Student: The target is an ArpU family transcriptional regulator from Lactobacillus mulieris: MLNKVQTVANTKYFIKKILPSIAWRSGVGTLDQLALPKLNLLRFKDYERIDKCQRIIIAVNCTLNGLTNKPKKPYKTILVNTCLNGLSETESAQKVGYSSSRHRELKKEALIEFATLFKANQEKEGIKPVIDLTCIQIKEKD

The starting design is a 66-residue minibinder: SPEEDERILLEAFEILFDYPEEFSYEELQELYDYFYNNFSMTGDVGAVLSILLSLIKTIMKEIEEQ

Predicted structure:
């Protein structure tokens, strides 16, 4: 059974904190360059690790492009607005035509769909080990 | 502090992501138990912990499949 709250938290953390490091190590440099990764593999000492980072970036791009993006479910637009283009939650809500409350719920749905698609896209790219953002149950501590 | 815990977990994630083949199944189980029992499941610490624990289990499953 999917823990939706934790999956949302994991996906937010990954995009904000982990992905920039992977993008840097892949030779992309910043998150804004994800759609156009550069081939700087010959400059790096450990080709296998650099190649893995580039495959992660490819999987992220495939995931973003595969997200549902309809007027009622503008998941790709919301994540691109708030995670890549630096728009505030309010600015993004205005652009997609929803209240702040509805936008917040749609973003949670988008992050869950991202986690699911990202796992599959890593498998398609032959990435091992996959970074699994979905969560079933984690021990709670006081 | 939560900031220090987050840095520890993120560093562990990067090492395991970069060098999964350097760890035995037994070492991975010990790391899993250590992280599971010693870090909070709240905030950013909880998110990186969840991701790290999942990565450890994924590596362990790959070893079992060899």
């Amino acid at each position: 059974m999917l823990n939706k709250v934790q999956t949302v938290a994991n996906t937010k953390y990954f995009i904000k904190k982990i992905l920039p490091s992977i993008a840097w190590r892949s030779g992309v440099g910043t998150l804004d360059q994800l759609a156009l990764p550069k081939l700087n593999l010959l400059r790096f000492k450990d080709y296998e690790r650099i190649d893995k980072c580039q495959r992660i970036i490819i999987a992220v791009n495939c995931t973003l492009n595969g997200l549902t993006n309809k007027p009622k479910k503008p998941y790709k637009t919301i994540l691109v607005n708030t995670c890549l283009n630096g728009l505030s939650e309010t600015e993004s809500a205005q652009k997609v035509g929803y209240s702040s409350s509805r936008h917040r719920e749609l973003k949670k749905e988008a992050l869950i769909e991202f986690a699911t698609l990202f796992k599959a896209n890593q498998e398609k790219e032959g990435i091992k080990p996959v970074i699994d953002l979905t969560c079933i149950q984690i021990k709670e501590k006081d | 502090s939560p900031e220090e815990d987050e840095r520890i977990l993120l560093e562990a994630f990067e090492i395991l992501f970069d060098y999964p083949e350097e760890f035995s199944y037994e070492e991975l189980q010990e790391l899993y138990d250590y992280f599971y029992n010693n870090f909070s499941m709240t905030g950013d610490v909880g998110a990186v912990l969840s991701i790290l624990l999942s990565l450890i289990k994924t590596i362990m499953k790959e070893i079992e499949e060899q």

How does it sit?

Tutor: Mainly on its first and third helices. Binder Leu10, Phe13, Phe17 and Ile51 cover a hydrophobic patch formed by target Ile18, Ile56, Ile131 and Leu133. Binder Ala47 and Val48 lie against target Tyr13, and the end of helix 3 rests on target Pro129. Binder Glu6 and Asp44 form salt bridges with target Lys17, as Asp18 does with target Arg25. However plausible, all structures and binding effects here are computed, not measured.

Student: Tell me whether E14V, N37L, M41I and S50G together affect binding.

Tutor: They seem to: predicted binding weakens. Loop residue Ile41 gains packing on target Lys139 and Asp142, while Val14 and Leu37 only graze the target. In helix 3, Gly50 gives up serine's hydrogen bond to target Asn10 and its packing on Gln6, a plausible cost.

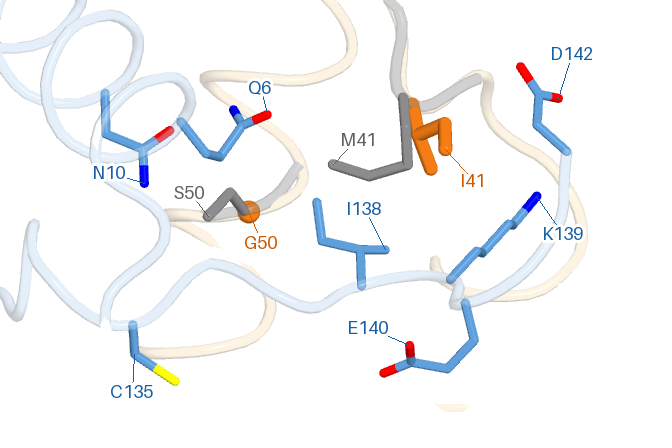
M41I and S50G with target residues including Gln6, Asn10 and Lys139; old side chains are gray, new ones orange and the target's residues blue. Only one of the repeated predictions is pictured each time, with dashes for its possible hydrogen bonds; the description keeps to bonds found in a majority of the models.

Student: Does E14K retain, exceed or fall short of the parent sequence's binding?

Tutor: It is predicted to retain it. This helix 1 position only brushes target Ser21 with either side chain, which may be why reversing its charge matters little. The parent stays.

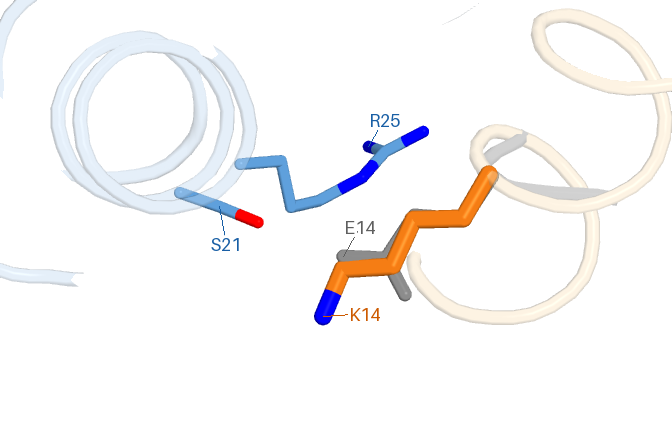
E14K beside target Ser21 and Arg25.

Student: Do E6Y, L10M, P20R and M41A compromise recognition?

Tutor: Yes, severely, by prediction, and no reliable binding arrangement emerges. Tyrosine cannot replace Glu6's salt bridge, and Arg20 replaces a rigid loop proline that lay against target Pro129. Either could contribute.

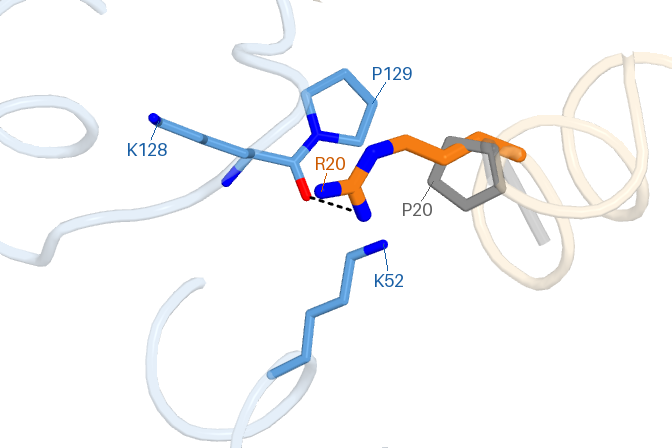
P20R with target Lys52, Lys128 and Pro129.

Student: How does the variant with E6H, L10I, F39V and D44E stack up against the parent?

Tutor: Behind it, as modelled. His6 and Glu44 still touch target Tyr13, but both salt bridges to target Lys17 disappear. Ile10 loses leucine's packing on target Ile18, and Val39 loses a backbone hydrogen bond to target Lys141.

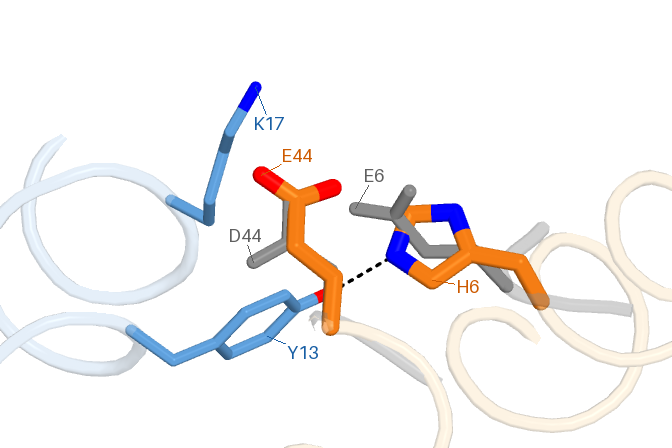
E6H and D44E with target Tyr13 and Lys17.

Student: Tell me whether Y36R, F39Y, A47G and E62D affect binding.

Tutor: Predicted binding weakens sharply, and the binder's placement becomes uncertain. Gly47 removes the methyl group that sat on target Ala9 and Tyr13, and glycine can loosen a helix, but any of the four mutations could be involved.

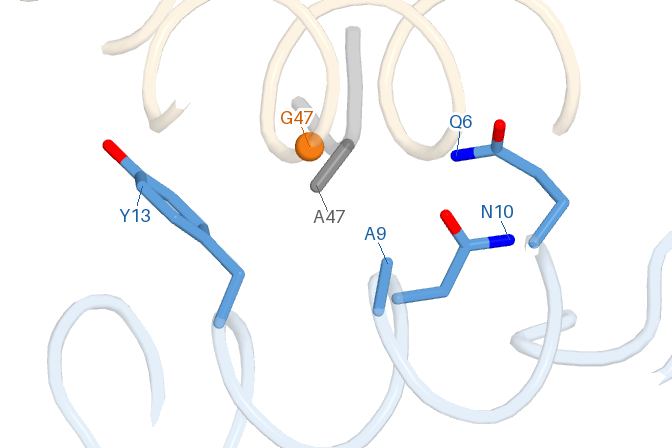
A47G with target Ala9 and Tyr13.

Student: Does F13Y alone retain the parent's binding?

Tutor: It falls far short in the prediction, with no dependable fit. Binder Phe13 lies against target Ile18 and Ile131. An added hydroxyl probably finds neither room nor a hydrogen-bond partner in that greasy spot.

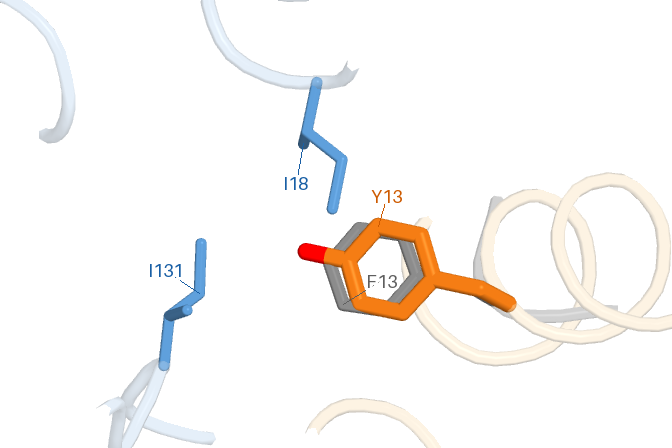
F13Y with target Ile18 and Ile131.

Student: Do F13H and T58K compromise recognition?

Tutor: Yes, predicted recognition suffers. His13 keeps both isoleucine contacts but is more polar than phenylalanine. In helix 3, Lys58 gains a salt bridge with target Asp132 yet approaches the like-charged target Lys119, and binder Tyr19 and Ser54 lose hydrogen bonds.

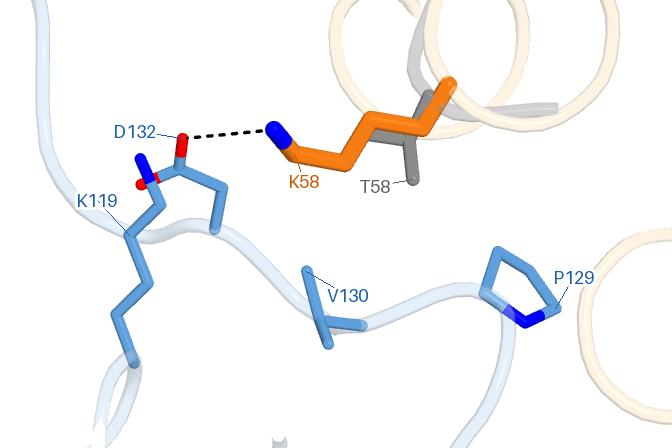
T58K with target Lys119, Val130 and Asp132.

Student: How does D44Q stack up?

Tutor: Roughly level in the prediction, so the parent stays. Gln44 still lies against target Tyr13 but loses the salt bridge to target Lys17, which suggests that this bridge is dispensable.

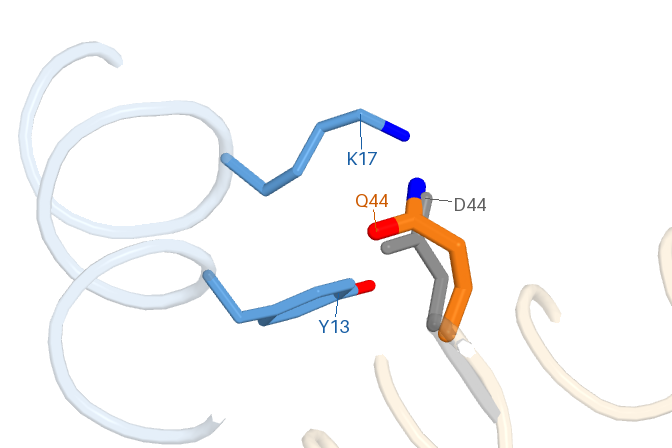
D44Q with target Tyr13 and Lys17.

Student: Tell me whether E62D alone affects binding.

Tutor: It seems to: predicted binding improves, making this the parent sequence. The shorter side chain, late in helix 3, draws back from target Lys128 and Pro129. Binder Ile51 gains packing on target Tyr13, and Thr58 on target Val130, though Tyr19 loses its hydrogen bond to target Arg49. Perhaps the helix settles better.

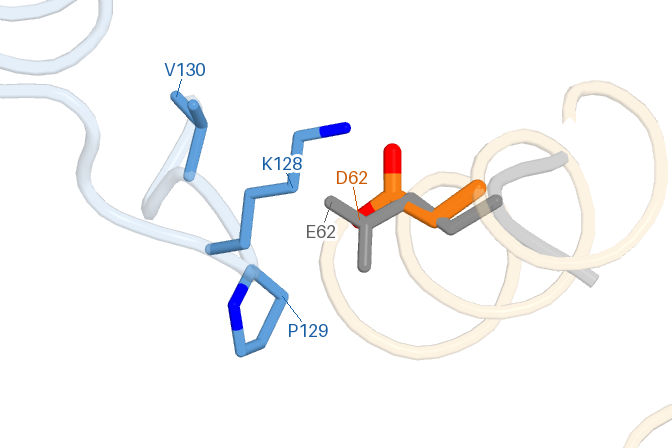
E62D with target Lys128, Pro129 and Val130.

Student: Do E6I, P20K, M41V and A47V retain this parent's binding?

Tutor: They are predicted to fall far short, leaving no trustworthy complex. Ile6 cannot make glutamate's polar contacts with target Tyr13 and Lys17, and branched Val47 may crowd the space alanine filled.

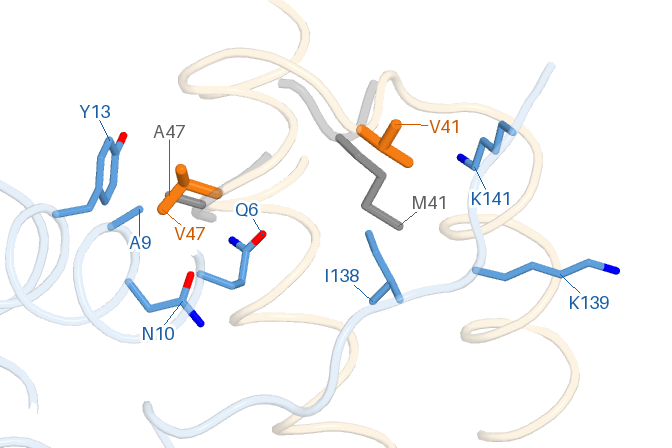
A47V and M41V with target residues including Ala9, Tyr13 and Lys139.

Student: Do F13Y and A47R compromise recognition?

Tutor: Yes, heavily, in the prediction, and the docking is unresolved. F13Y was already very damaging alone, so this round says little about arginine facing target Ala9 and Tyr13.

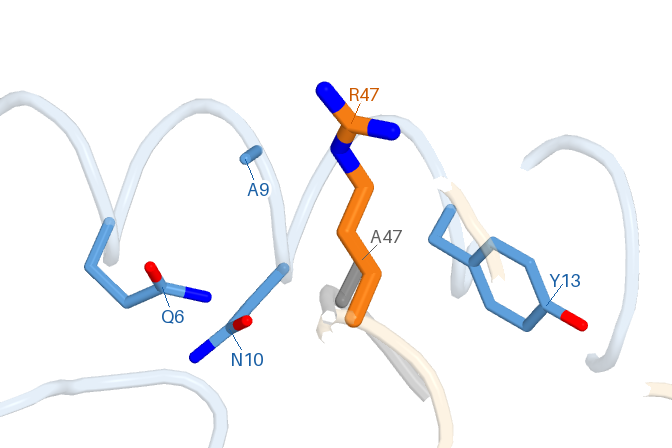
A47R with target Ala9 and Tyr13.

Student: How do D18W, M41W, A47Q and V48F together stack up?

Tutor: Far behind, as computed, with no clear placement. Trp18 removes the acid that paired with target Arg25, while Gln47 and Phe48 add bulk against target Tyr13. Both lost charge and crowding are plausible causes.

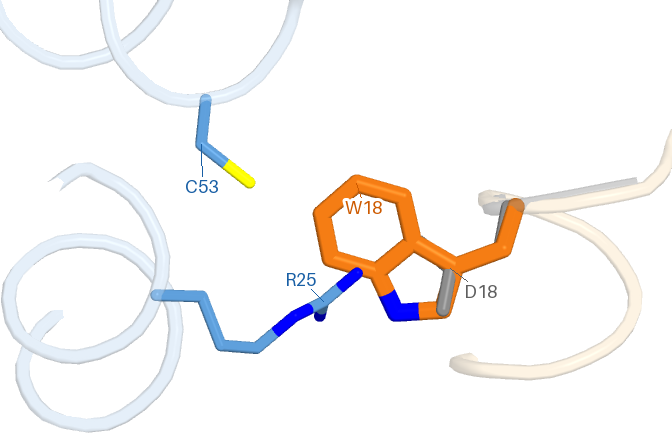
D18W, laid onto the parent's pose, with target Arg25 and Cys53.

Student: Tell me whether F17K and A47L affect binding.

Tutor: Predicted binding drops steeply, and no convincing arrangement remains. Binder Phe17 nestled against target Lys52, Ile56 and Ile131. Lysine would bring a positive charge to that largely hydrophobic site, and Leu47 may crowd its own.

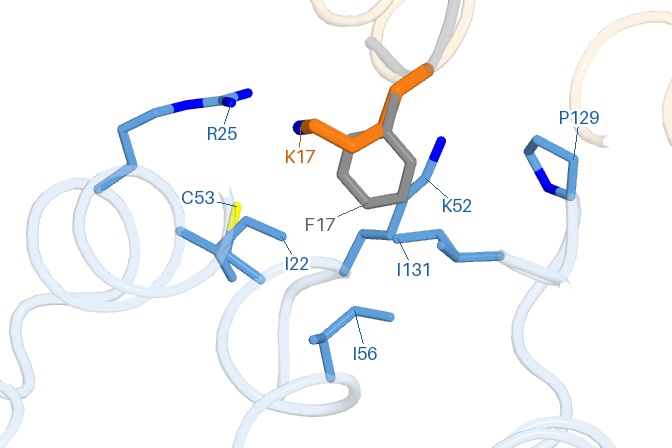
F17K, laid onto the parent's pose, with target Lys52, Ile56 and Ile131.

Student: Do M41T, V48Y, S54N and T58L retain the parent's binding?

Tutor: They are expected to fall far short, and the modelled fit is unreliable. Tyr48 and Leu58 enlarge side chains that already touched target Tyr13 and Pro129, respectively. Crowding is possible, but no single mutation can be blamed.

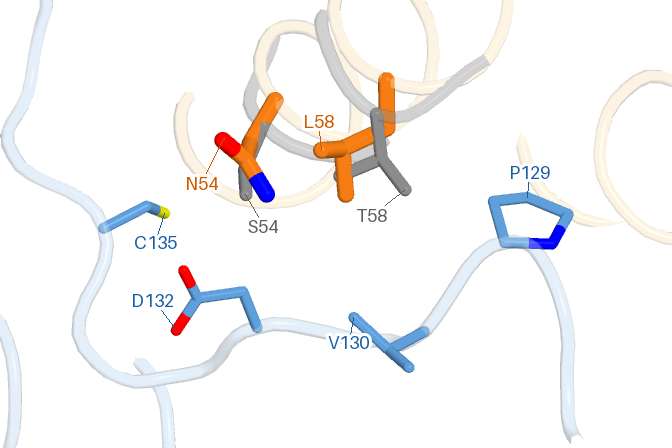
T58L and S54N with target Pro129, Val130 and Asp132.

Student: Do E14R and A47T compromise recognition?

Tutor: Yes, predicted recognition declines. Arg14 now lies against target Arg25, another positive residue. Thr47 keeps alanine's contacts, but binder Ser50 loses its packing on target Gln6, perhaps because the branched side chain nudges helix 3.

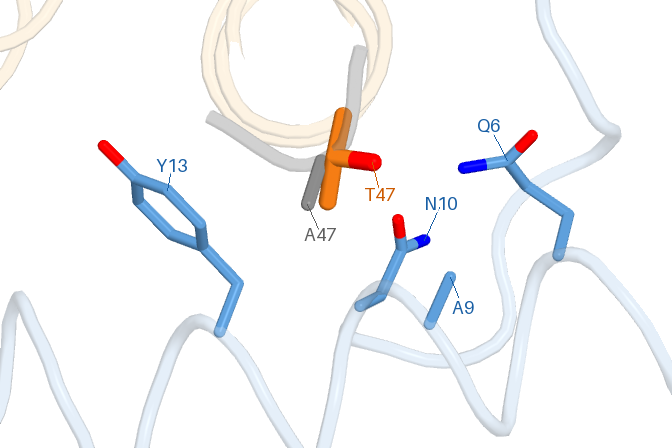
A47T with target Gln6, Ala9 and Tyr13.

Student: How do Y19N and T58A stack up?

Tutor: Far ahead by prediction, and they give the new parent sequence. Neither residue at loop position 19 makes a steady contact here. Ala58 eases away from target Pro129 and Val130, binder Asp62 packs on target Lys128, and Ser54 loses its hydrogen bond. Less bulk may help, but the contacts don't explain so large a gain.

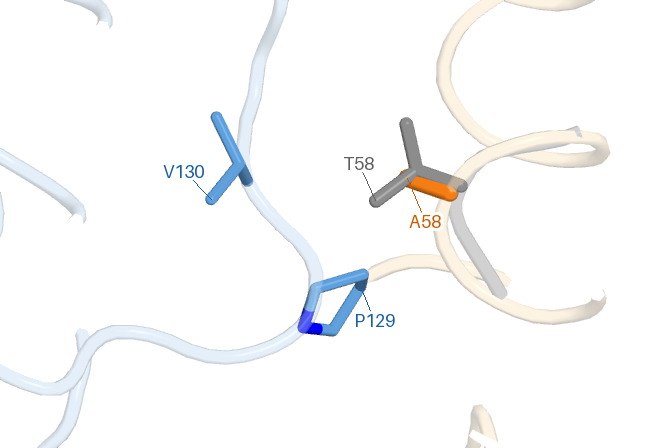
T58A with target Pro129 and Val130.

Student: Tell me whether L16M, F35Y, S54N and L55F affect binding.

Tutor: They seem to: predicted binding improves, and all four are kept. Met16 and Tyr35 have no lasting target contact. In helix 3, Asn54 hydrogen-bonds to the backbone of target Asp132 and Thr134, which serine was only grazing. Phe55 extends leucine's contact with target Pro129 to Val130 and Ile131. That pair offers the likeliest explanation, though neither is isolated.

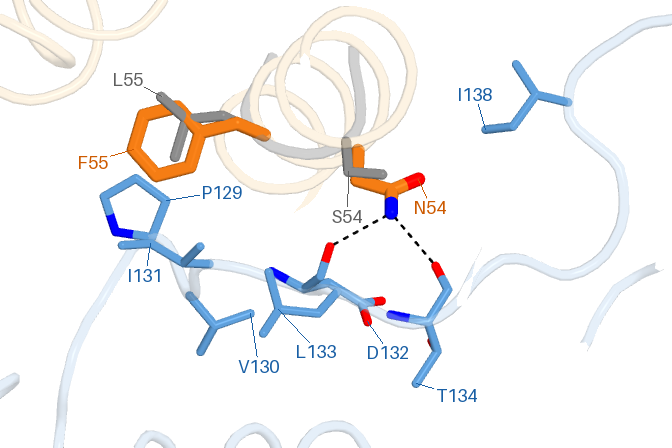
L55F and S54N with the target loop from Pro129 to Thr134.

Student: Which design is best overall?

Tutor: This last one, predicted to bind far better than the start, with a confidently modelled interface: SPEEDERILLEAFEIMFDNPEEFSYEELQELYDYYYNNFSMTGDVGAVLSILLNFIKAIMKDIEEQ

It carries L16M, Y19N, F35Y, S54N, L55F, T58A and E62D. In its final model, Asn19 also hydrogen-bonds to target Arg49.

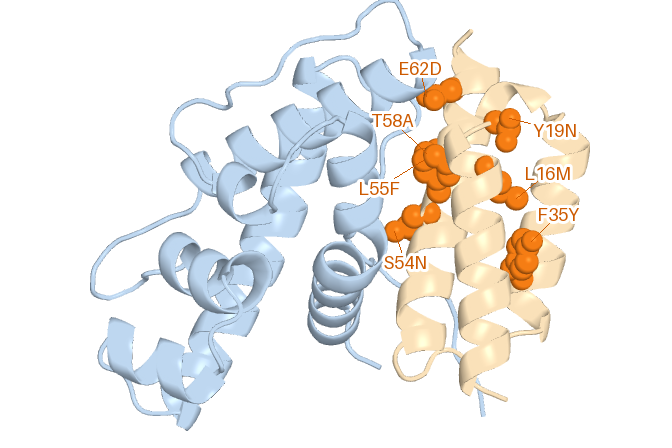
The final complex, target pale blue and binder pale orange, with side chains that differ from the start as orange spheres.

Student: So what does this target want from a binder?

Tutor: The predictions favor a hydrophobic center, with binder Phe13, Phe17, Leu10 and Ile51 covering the patch around target Ile18 and Ile131. Facing target Tyr13, they favor small Ala47 and Val48. Along the target's Pro129 loop, they favor an aromatic at 55, a backbone-binding amide at 54 and short side chains at 58 and 62. At the rim, the best design keeps acidic Glu6 and Asp18 opposite target Lys17 and Arg25, and Ser50 bonded to target Asn10.

They argue against tyrosine at binder position 13 and, less directly, against charge at 17 or extra bulk at 47, 48 and 58. Only the loss from F13Y, the gain from E62D and the tolerance of E14K and D44Q rest on single mutations; the rest is inferred from combinations.